The target is a phage tail assembly protein from Enterobacterales, or possibly one domain of it. Its site is a largely helical surface that mixes nonpolar side chains with an acidic loop and a proline-containing loop.

Target sequence: MSEKNVITLTIGGTDVQFAPTLQAYNKCLNESARDEDIVGAVATYLKRIVVPESRDALARLLLMPGLGAQVAKKINELYAPTVEIEVKA

Starting nanobody sequence: QWQLVESGGGLVQAGGSLRLSCTASGFTVSKYATGWYRQTAGNEREWVAFIYARGTITYADSVEGRFTISRDNAKNTVYLQMNSLKPEDTAVYYCAALKVGRFTFDVYYYWGQGTPVTVSS

The two are predicted to dock like this:
């Protein structure tokens, strides 16, 4: 795992590190395709990308409903580039 | 339209028990993380217990061992059995359901109107 791929988030005063990959993100999308268990699919995604040293911290944070999705949203914003698309009338 | 209706709150003496119910309409409780928050005056809502679509259950440390969340899919209802109640459990209890945007991971909370619980010493 490259150090360039590691994202550190401070959550509730605790640093938690992740190494996101496109493969793990796409797997989360596939697992959530039927609009069922999105919260669970996101939790599983985070568990796949968390670095080993942060696993216990993540497990405690995932007890709180909704926090996993907020964390995943932040990782997505930092990992995936955004491109502005304009539609001309 | 997603709606959640709580019932079962009231006044109870310390050491007593209450059972809260939350009946959902507009969605199926077995498909979305659903559970309970509580709020005391002047404070933010505090997570209590949740049951996830796959059946995983999580509790706040302050209630684990005393509270039990369960789900009756046929009645589209989630329950909170509260045993060994303490005065610090006094709060308005809110049923909540979470919808998460698949691509954006935006979190949308849907709330009931709340059911007051008072635990007297």
């Amino acid at each position: 795992m490259s150090e360039k791929n590691v994202i550190t988030l401070t959550i509730g005063g605790t640093d938690v590190q992740f190494a996101p990959t496109l493969q793990a993100y796409n797997k989360c999308l596939n697992e959530s395709a039927r609009d069922e268990d999105i919260v669970g699919a996101v939790a599983t995604y985070l568990k796949r990308i968390v670095v080993p040293e942060s696993r216990d911290a993540l497990a405690r944070l995932l007890l709180m409903p909704g926090l996993g999705a907020q964390v995943a949203k932040k990782i997505n914003e930092l990992y995936a580039p955004t491109v502005e698309i304009e539609v001309k009338a | 339209q997603w709606q959640l209706v709580e019932s079962g709150g009231g006044l109870v003496q310390a050491g007593g028990s209450l059972r809260l119910s939350c009946t959902a309409s507009g969605f199926t409780v077995s498909k979305y993380a659903t559970g309970w928050y509580r709020q005391t005056a002047g404070n933010e809502r505090e997570w209590v217990a949740f049951i996830y679509a796959r059946g995983t259950i999580t509790y706040a440390d302050s209630v684990e061992g005393r509270f039990t969340i369960s789900r009756d899919n046929a009645k589209n209802t989630v329950y909170l059995q509260m045993n060994s109640l303490k005065p610090e459990d006094t709060a308005v209890y809110y049923c909540a359901a979470l919808k998460v945007g698949r691509f954006t991971f935006d979190v949308y909370y849907y709330w009931g109107q709340g059911t007051p619980v008072t635990v007297s010493s």

The structures here are modeled, and every effect on binding is a prediction drawn from them, not a measurement. Numbering runs sequentially along each chain, without an antibody scheme. Residues belong to the nanobody unless marked as the target's, and the parent is the best design so far.

Problem. What happens when K31R and Y32L in CDR1 accompany R102L in CDR3?

Solution. Predicted affinity is lower, so the parent stays. In the parent, Lys31 forms a salt bridge with target Glu36, Tyr32 grazes target Asp35, and Arg102 hydrogen-bonds to target Ser32 and the backbone of target Leu29. Leucine's side chain cannot make those hydrogen bonds, but this design has no reliable binding geometry, and no single edit can be blamed.

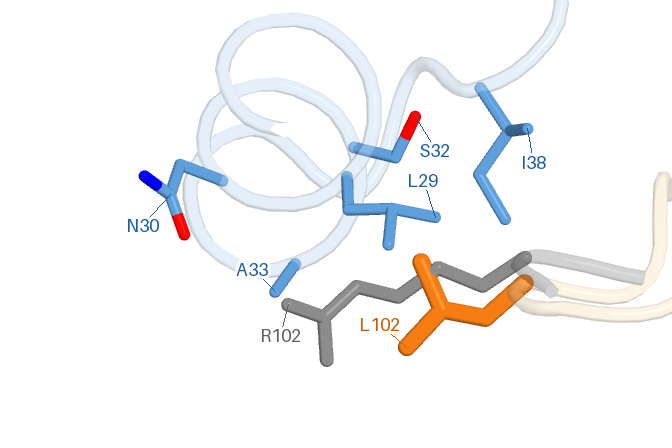
R102L is shown near target Leu29, Ser32 and Ala33, with the old side chain gray, the new one orange and target residues blue. Dashes in these pictures mark polar contacts in a single prediction; some don't hold up in repeat predictions, and the text doesn't count them.

Problem. How does T58S in CDR2 fare?

Solution. Predicted affinity is about the same, and the edit is not kept. Serine, like threonine, rests against target Leu63 and hydrogen-bonds to its backbone, suggesting that the methyl group is dispensable. Elsewhere, Ala33 loses contact with target Val39.

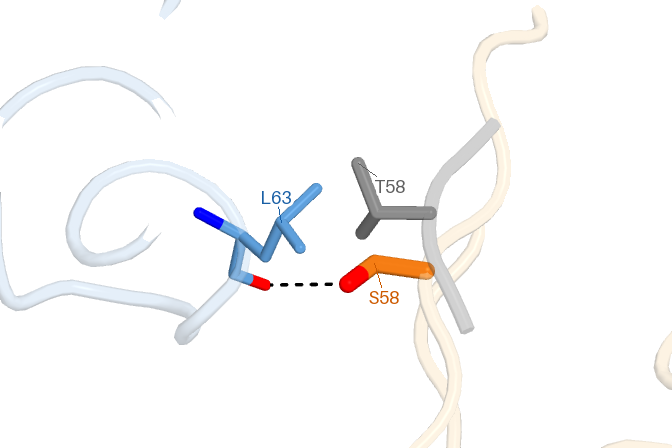
T58S is shown beside target Leu63.

Problem. What does F103Y in CDR3 do?

Solution. Expected binding hardly changes, and the parent stands. Either ring lies against target Leu29. A backbone hydrogen bond to target Tyr25 disappears, as does Arg102's packing against target Ser32, without evident cost.

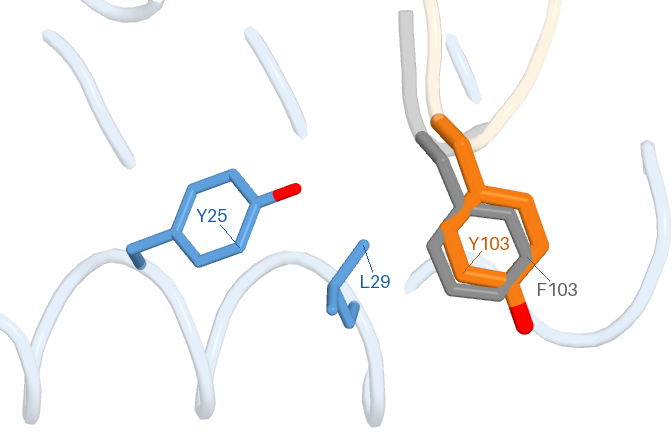
F103Y is shown with target Tyr25 and Leu29.

Problem. What follows from L98I in CDR3?

Solution. The design is expected to bind much like the parent, which remains. Leucine touches target Pro65, while isoleucine also reaches target Gly66, an addition that apparently brings little.

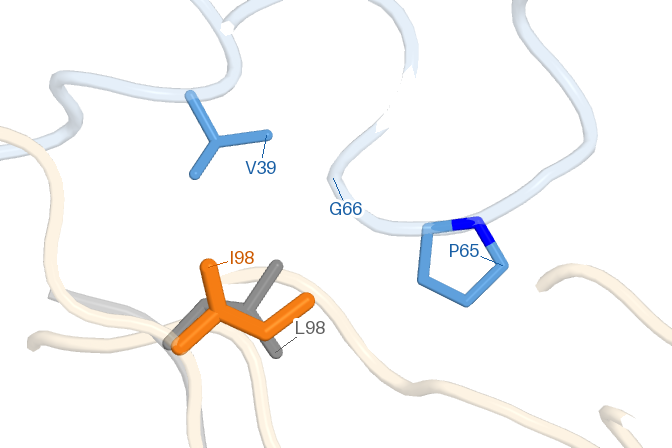
L98I appears near target Val39, Pro65 and Gly66.

Problem. How does F50I in CDR2 compare with the parent?

Solution. It is expected to be a weaker binder and is dropped. Phe50 lies against target Pro65, whereas the isoleucine design cannot be placed with confidence. Aromatic faces pair well with proline rings, and a smaller, branched side chain may be a poor substitute.

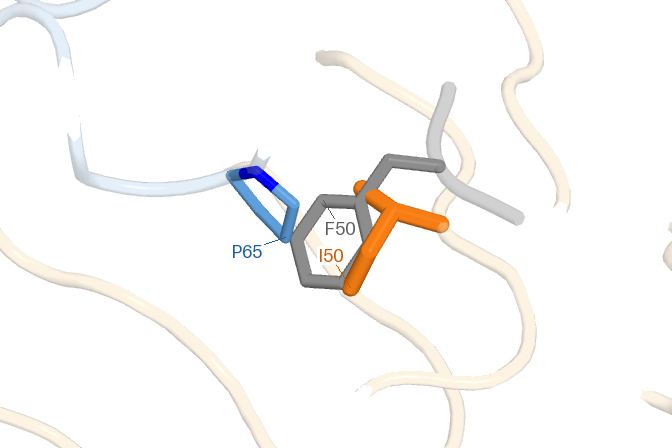
F50I is shown beside target Pro65.

Problem. What is the effect of Y32G in CDR1?

Solution. Predicted affinity is higher, and this design becomes the parent. Tyr32 only brushes target Asp35, and glycine makes no lasting contact. Elsewhere, Arg54 gains a salt bridge to target Asp35, Leu98 reaches target Gly66, and Phe105 trades target Asn76 for target Ile38. Removing the ring may let the loops settle differently.

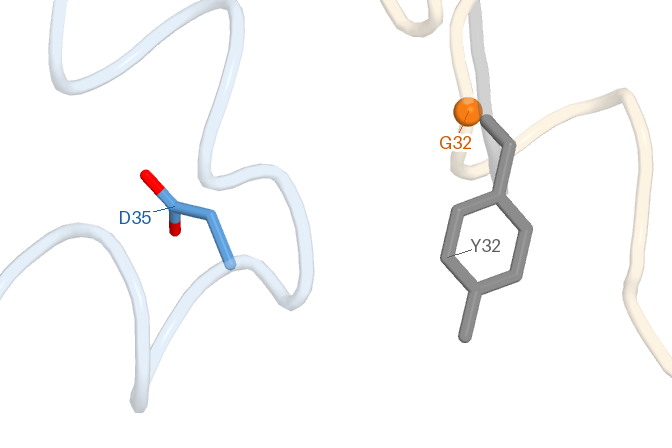
Y32G appears near target Asp35.

Problem. With Gly32 in place, what does F103Y do?

Solution. Again predicted affinity is essentially unchanged, so Phe103 stays. Tyrosine preserves the contact with target Leu29 and the backbone hydrogen bond to target Tyr25, although Arg102 loses its bond to the backbone of target Leu29. The hydroxyl seems to add nothing useful.

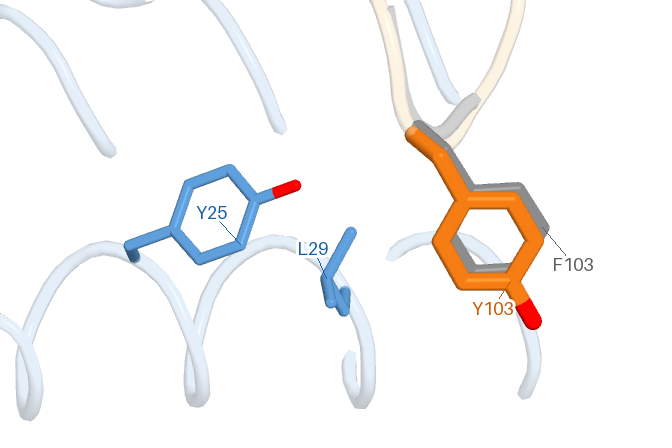
F103Y is drawn beside target Tyr25 and Leu29.

Problem. What comes of combining R54H in CDR2 with V100L and D106Y in CDR3?

Solution. Predicted affinity is far lower, and all three are discarded. In the parent, Arg54 pairs with target Asp35 and Asp37, Asp106 pairs with target Lys73, and Val100 nestles among target Ile38, Val39 and Ala69. Lost charge pairing or crowding could contribute, but the edits are not separated and no dependable arrangement emerges.

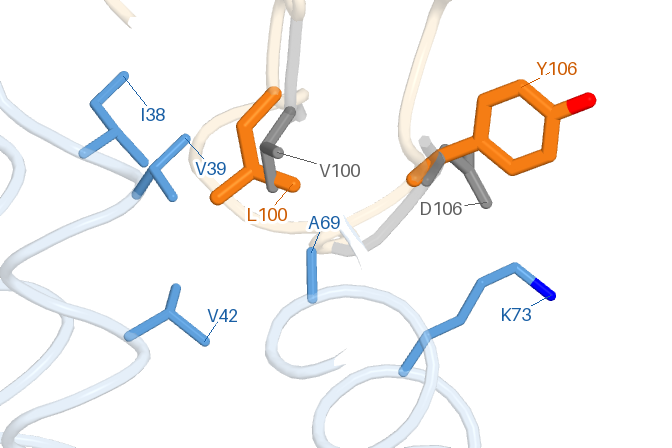
V100L and D106Y are shown with target Ile38, Val39, Ala69 and Lys73.

Problem. What comes of combining R54K and I57T in CDR2 with V107S in CDR3?

Solution. The result is expected to be a stronger binder, and all three edits carry forward. Arg54's salt bridges to target Asp35 and Asp37 become glancing contacts with lysine. Ser107 only skims target Ala69 and Gln70, where valine packed, and neither residue at position 57 steadily touches the target. These contacts do not explain the gain.

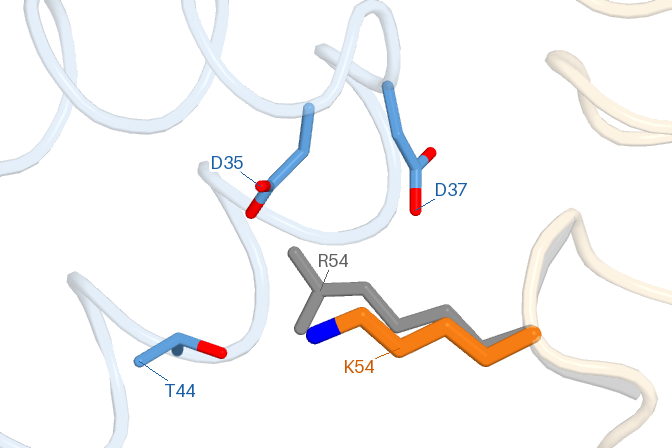
R54K appears with target Asp35, Asp37 and Thr44.

Problem. How does D106E in CDR3 affect the design?

Solution. Predicted affinity stays roughly level, and Asp106 is retained. The longer glutamate still touches target Lys73 but loses the salt bridge, suggesting that this charge pair is not essential.

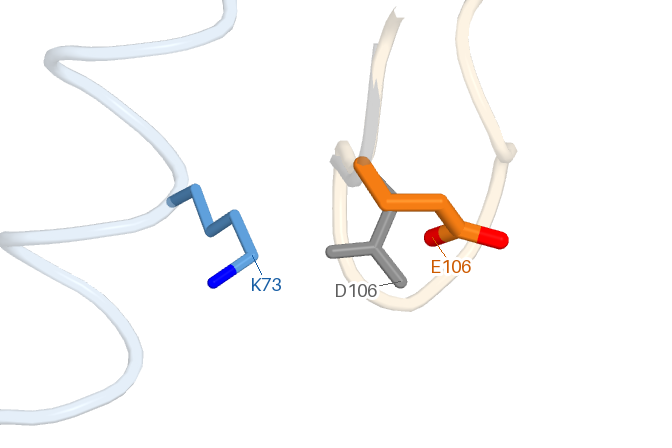
D106E is shown beside target Lys73.

Problem. What does L98I do in the present parent?

Solution. This time predicted affinity is lower, so leucine stays. Leu98 touches target Gly66, and isoleucine touches both that residue and target Pro65. The contacts leave the loss unexplained, but the earlier neutral result suggests that the effect depends on the surrounding sequence.

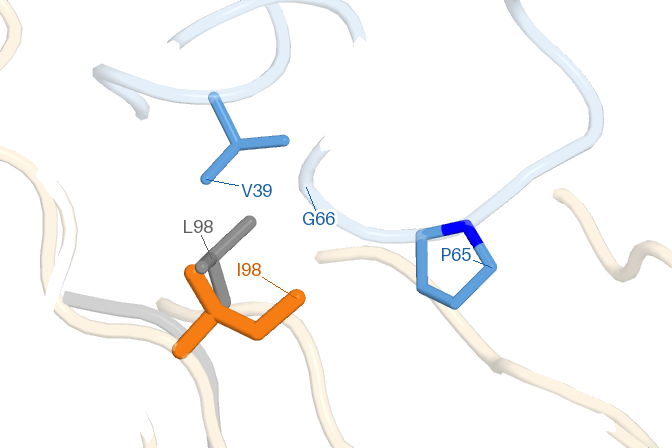
L98I is drawn with target Val39, Pro65 and Gly66.

Problem. What follows from Y52D in CDR2?

Solution. A weaker binder is expected, and the edit is rejected. Tyr52 leans on target Val39, while aspartate finds no steady partner. A short, charged side chain probably suits this nonpolar spot poorly, even though Tyr109 gains a hydrogen bond to the backbone of target Gly66.

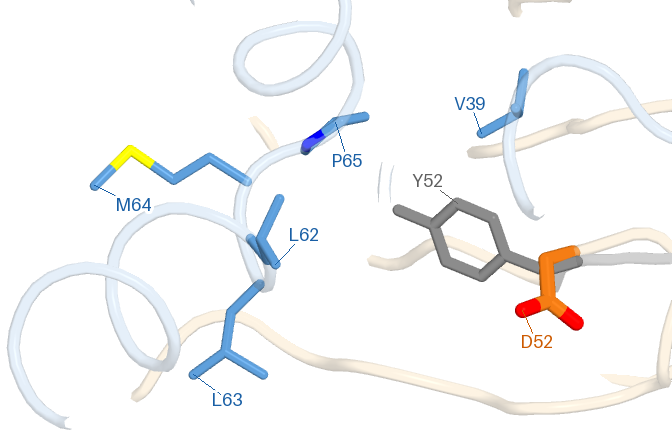
Y52D appears near target Val39, Leu63 and Pro65.

Problem. How do A53R and T58L in CDR2 fare alongside Y109L in CDR3?

Solution. This design is expected to be a much weaker binder and is set aside. In the parent, Ala53 touches target Asp37, while Thr58 and Tyr109 hydrogen-bond to the target backbone at Leu63 and Pro65, respectively. The leucines remove both hydroxyls, and arginine may be too bulky, but the new complex is too uncertain to identify a cause.

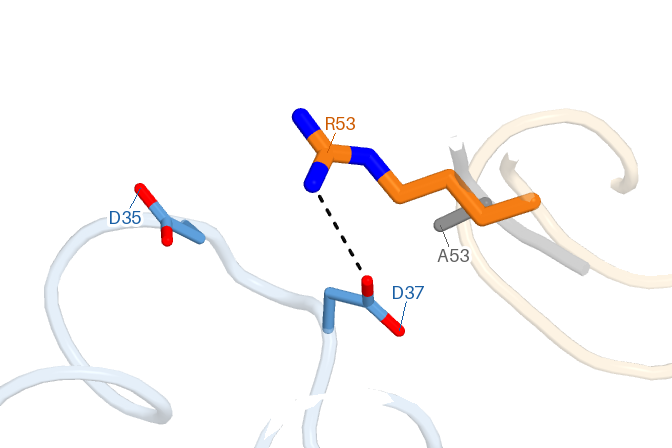
A53R is shown near target Asp35 and Asp37.

Problem. What is the effect of F103P in CDR3?

Solution. Predicted affinity is lower, leaving the parent in place. Proline keeps the contact with target Leu29 and the backbone bond to target Tyr25. Phe105 now touches target Leu29, while Arg102 loses its bond to that residue's backbone. The same loss was tolerated with F103Y, so proline's smaller surface or constrained backbone is a likelier cause.

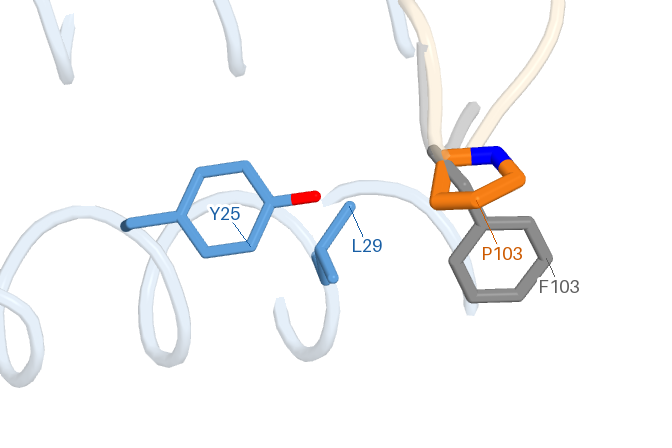
F103P appears beside target Tyr25 and Leu29.

Problem. What happens with A53S and T58R in CDR2 plus S107E in CDR3?

Solution. Predicted affinity is much lower, and none is kept. Ser53 adds a hydrogen bond to target Asp37, and Glu107 packs against target Gly66 and Gln70, bonding to the latter. However, Arg58 loses threonine's bond to the backbone of target Leu63, framework Tyr37 leaves target Pro65, and Leu98 leaves target Gly66. Disruption along this target loop may outweigh the new bonds.

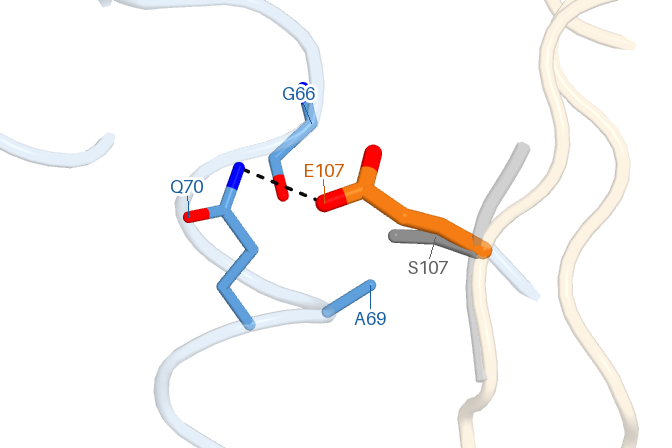
S107E is shown with target Gly66, Ala69 and Gln70.

Problem. How does F50L in CDR2 fare?

Solution. A far weaker binder is expected, so Phe50 remains. Leucine still touches target Pro65, but Thr58 loses both its packing and its hydrogen bond with target Leu63. Together with F50I, this suggests that the aromatic ring helps seat CDR2 against the target.

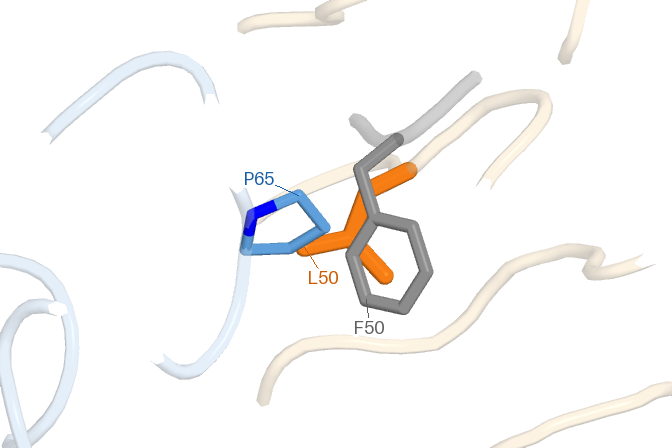
F50L is drawn beside target Pro65.

Problem. What results from Y52F in CDR2 with V100L and F105Y in CDR3?

Solution. Predicted affinity is far lower, and the parent stands. Phe52 keeps the contact with target Val39, which Leu100 also reaches. Tyr105 hydrogen-bonds to target Ser32 but gives up target Tyr25, Tyr45, Lys73 and Asn76. Arg102 shifts from target Leu29 to the target backbone at Ser32 and Asp35, and Leu98 loses target Gly66. The added hydroxyl may displace ring 105, though no design tests it alone.

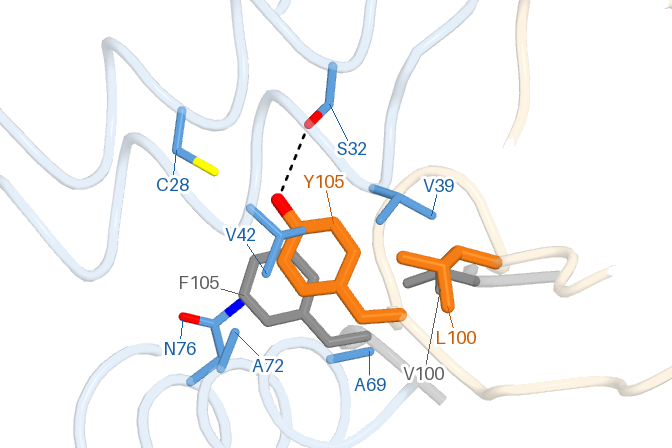
F105Y and V100L appear among target Cys28, Ser32, Val39, Val42 and Ala72.

Problem. What does G101L in CDR3 do?

Solution. Predicted affinity is higher, and the edit is kept. Glycine only grazes target Ile38, and leucine makes no persistent target contact, so direct packing does not explain the gain. Replacing flexible glycine may steady the loop.

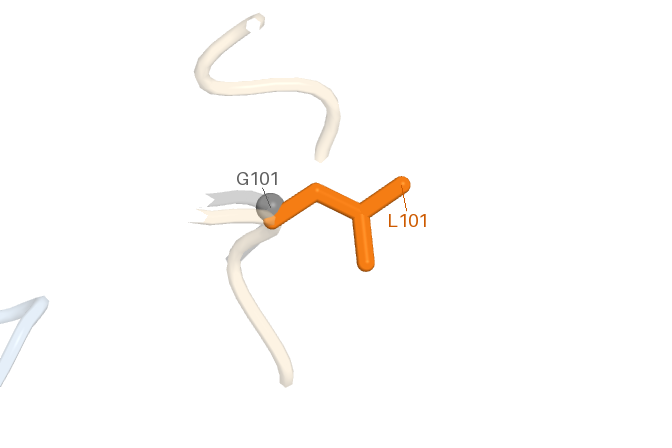
G101L is shown with no target residue close enough to draw.

The best design carries Y32G, R54K, I57T, G101L and V107S. Its predicted affinity is far higher than that of the start, and its interface is modeled with moderate confidence.

Final sequence: QWQLVESGGGLVQAGGSLRLSCTASGFTVSKGATGWYRQTAGNEREWVAFIYAKGTTTYADSVEGRFTISRDNAKNTVYLQMNSLKPEDTAVYYCAALKVLRFTFDSYYYWGQGTPVTVSS

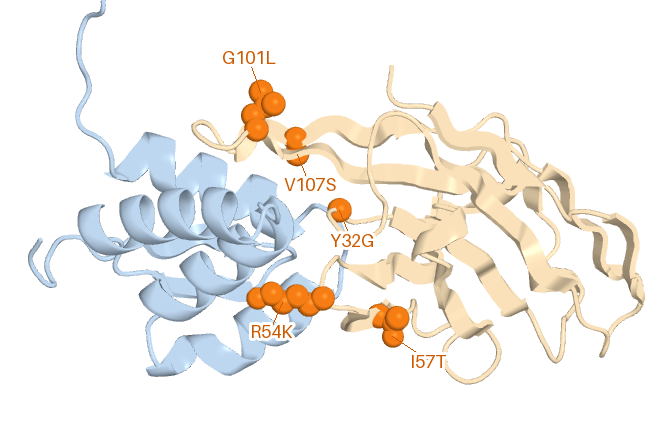
The final complex shows the target in pale blue, the nanobody in pale orange and the side chains that differ from the start as orange spheres.

Against this target, the predictions favor nonpolar packing on the helices. Phe105 sits among target Tyr25, Cys28, Ile38, Val42, Tyr45 and Ala72, with Val100 nearby. An aromatic residue at 103 covers target Leu29, and Tyr52 covers target Val39. Along the target loop around Pro65, they favor Phe50, Leu98 and a small hydroxyl-bearing residue at 58. Framework Tyr37 and Trp47 add packing there, and Tyr109 adds a hydrogen bond, though none is tested alone. Positions with little direct contact matter too, with glycine preferred at 32 and leucine at 101, while the salt bridges at 54 and 106 appear dispensable.

The predictions argue against leucine or isoleucine at 50, aspartate at 52 and proline at 103. More tentatively, since the evidence comes from combined edits, they disfavor bulky residues at 58, leucine at 100 and tyrosine at 105.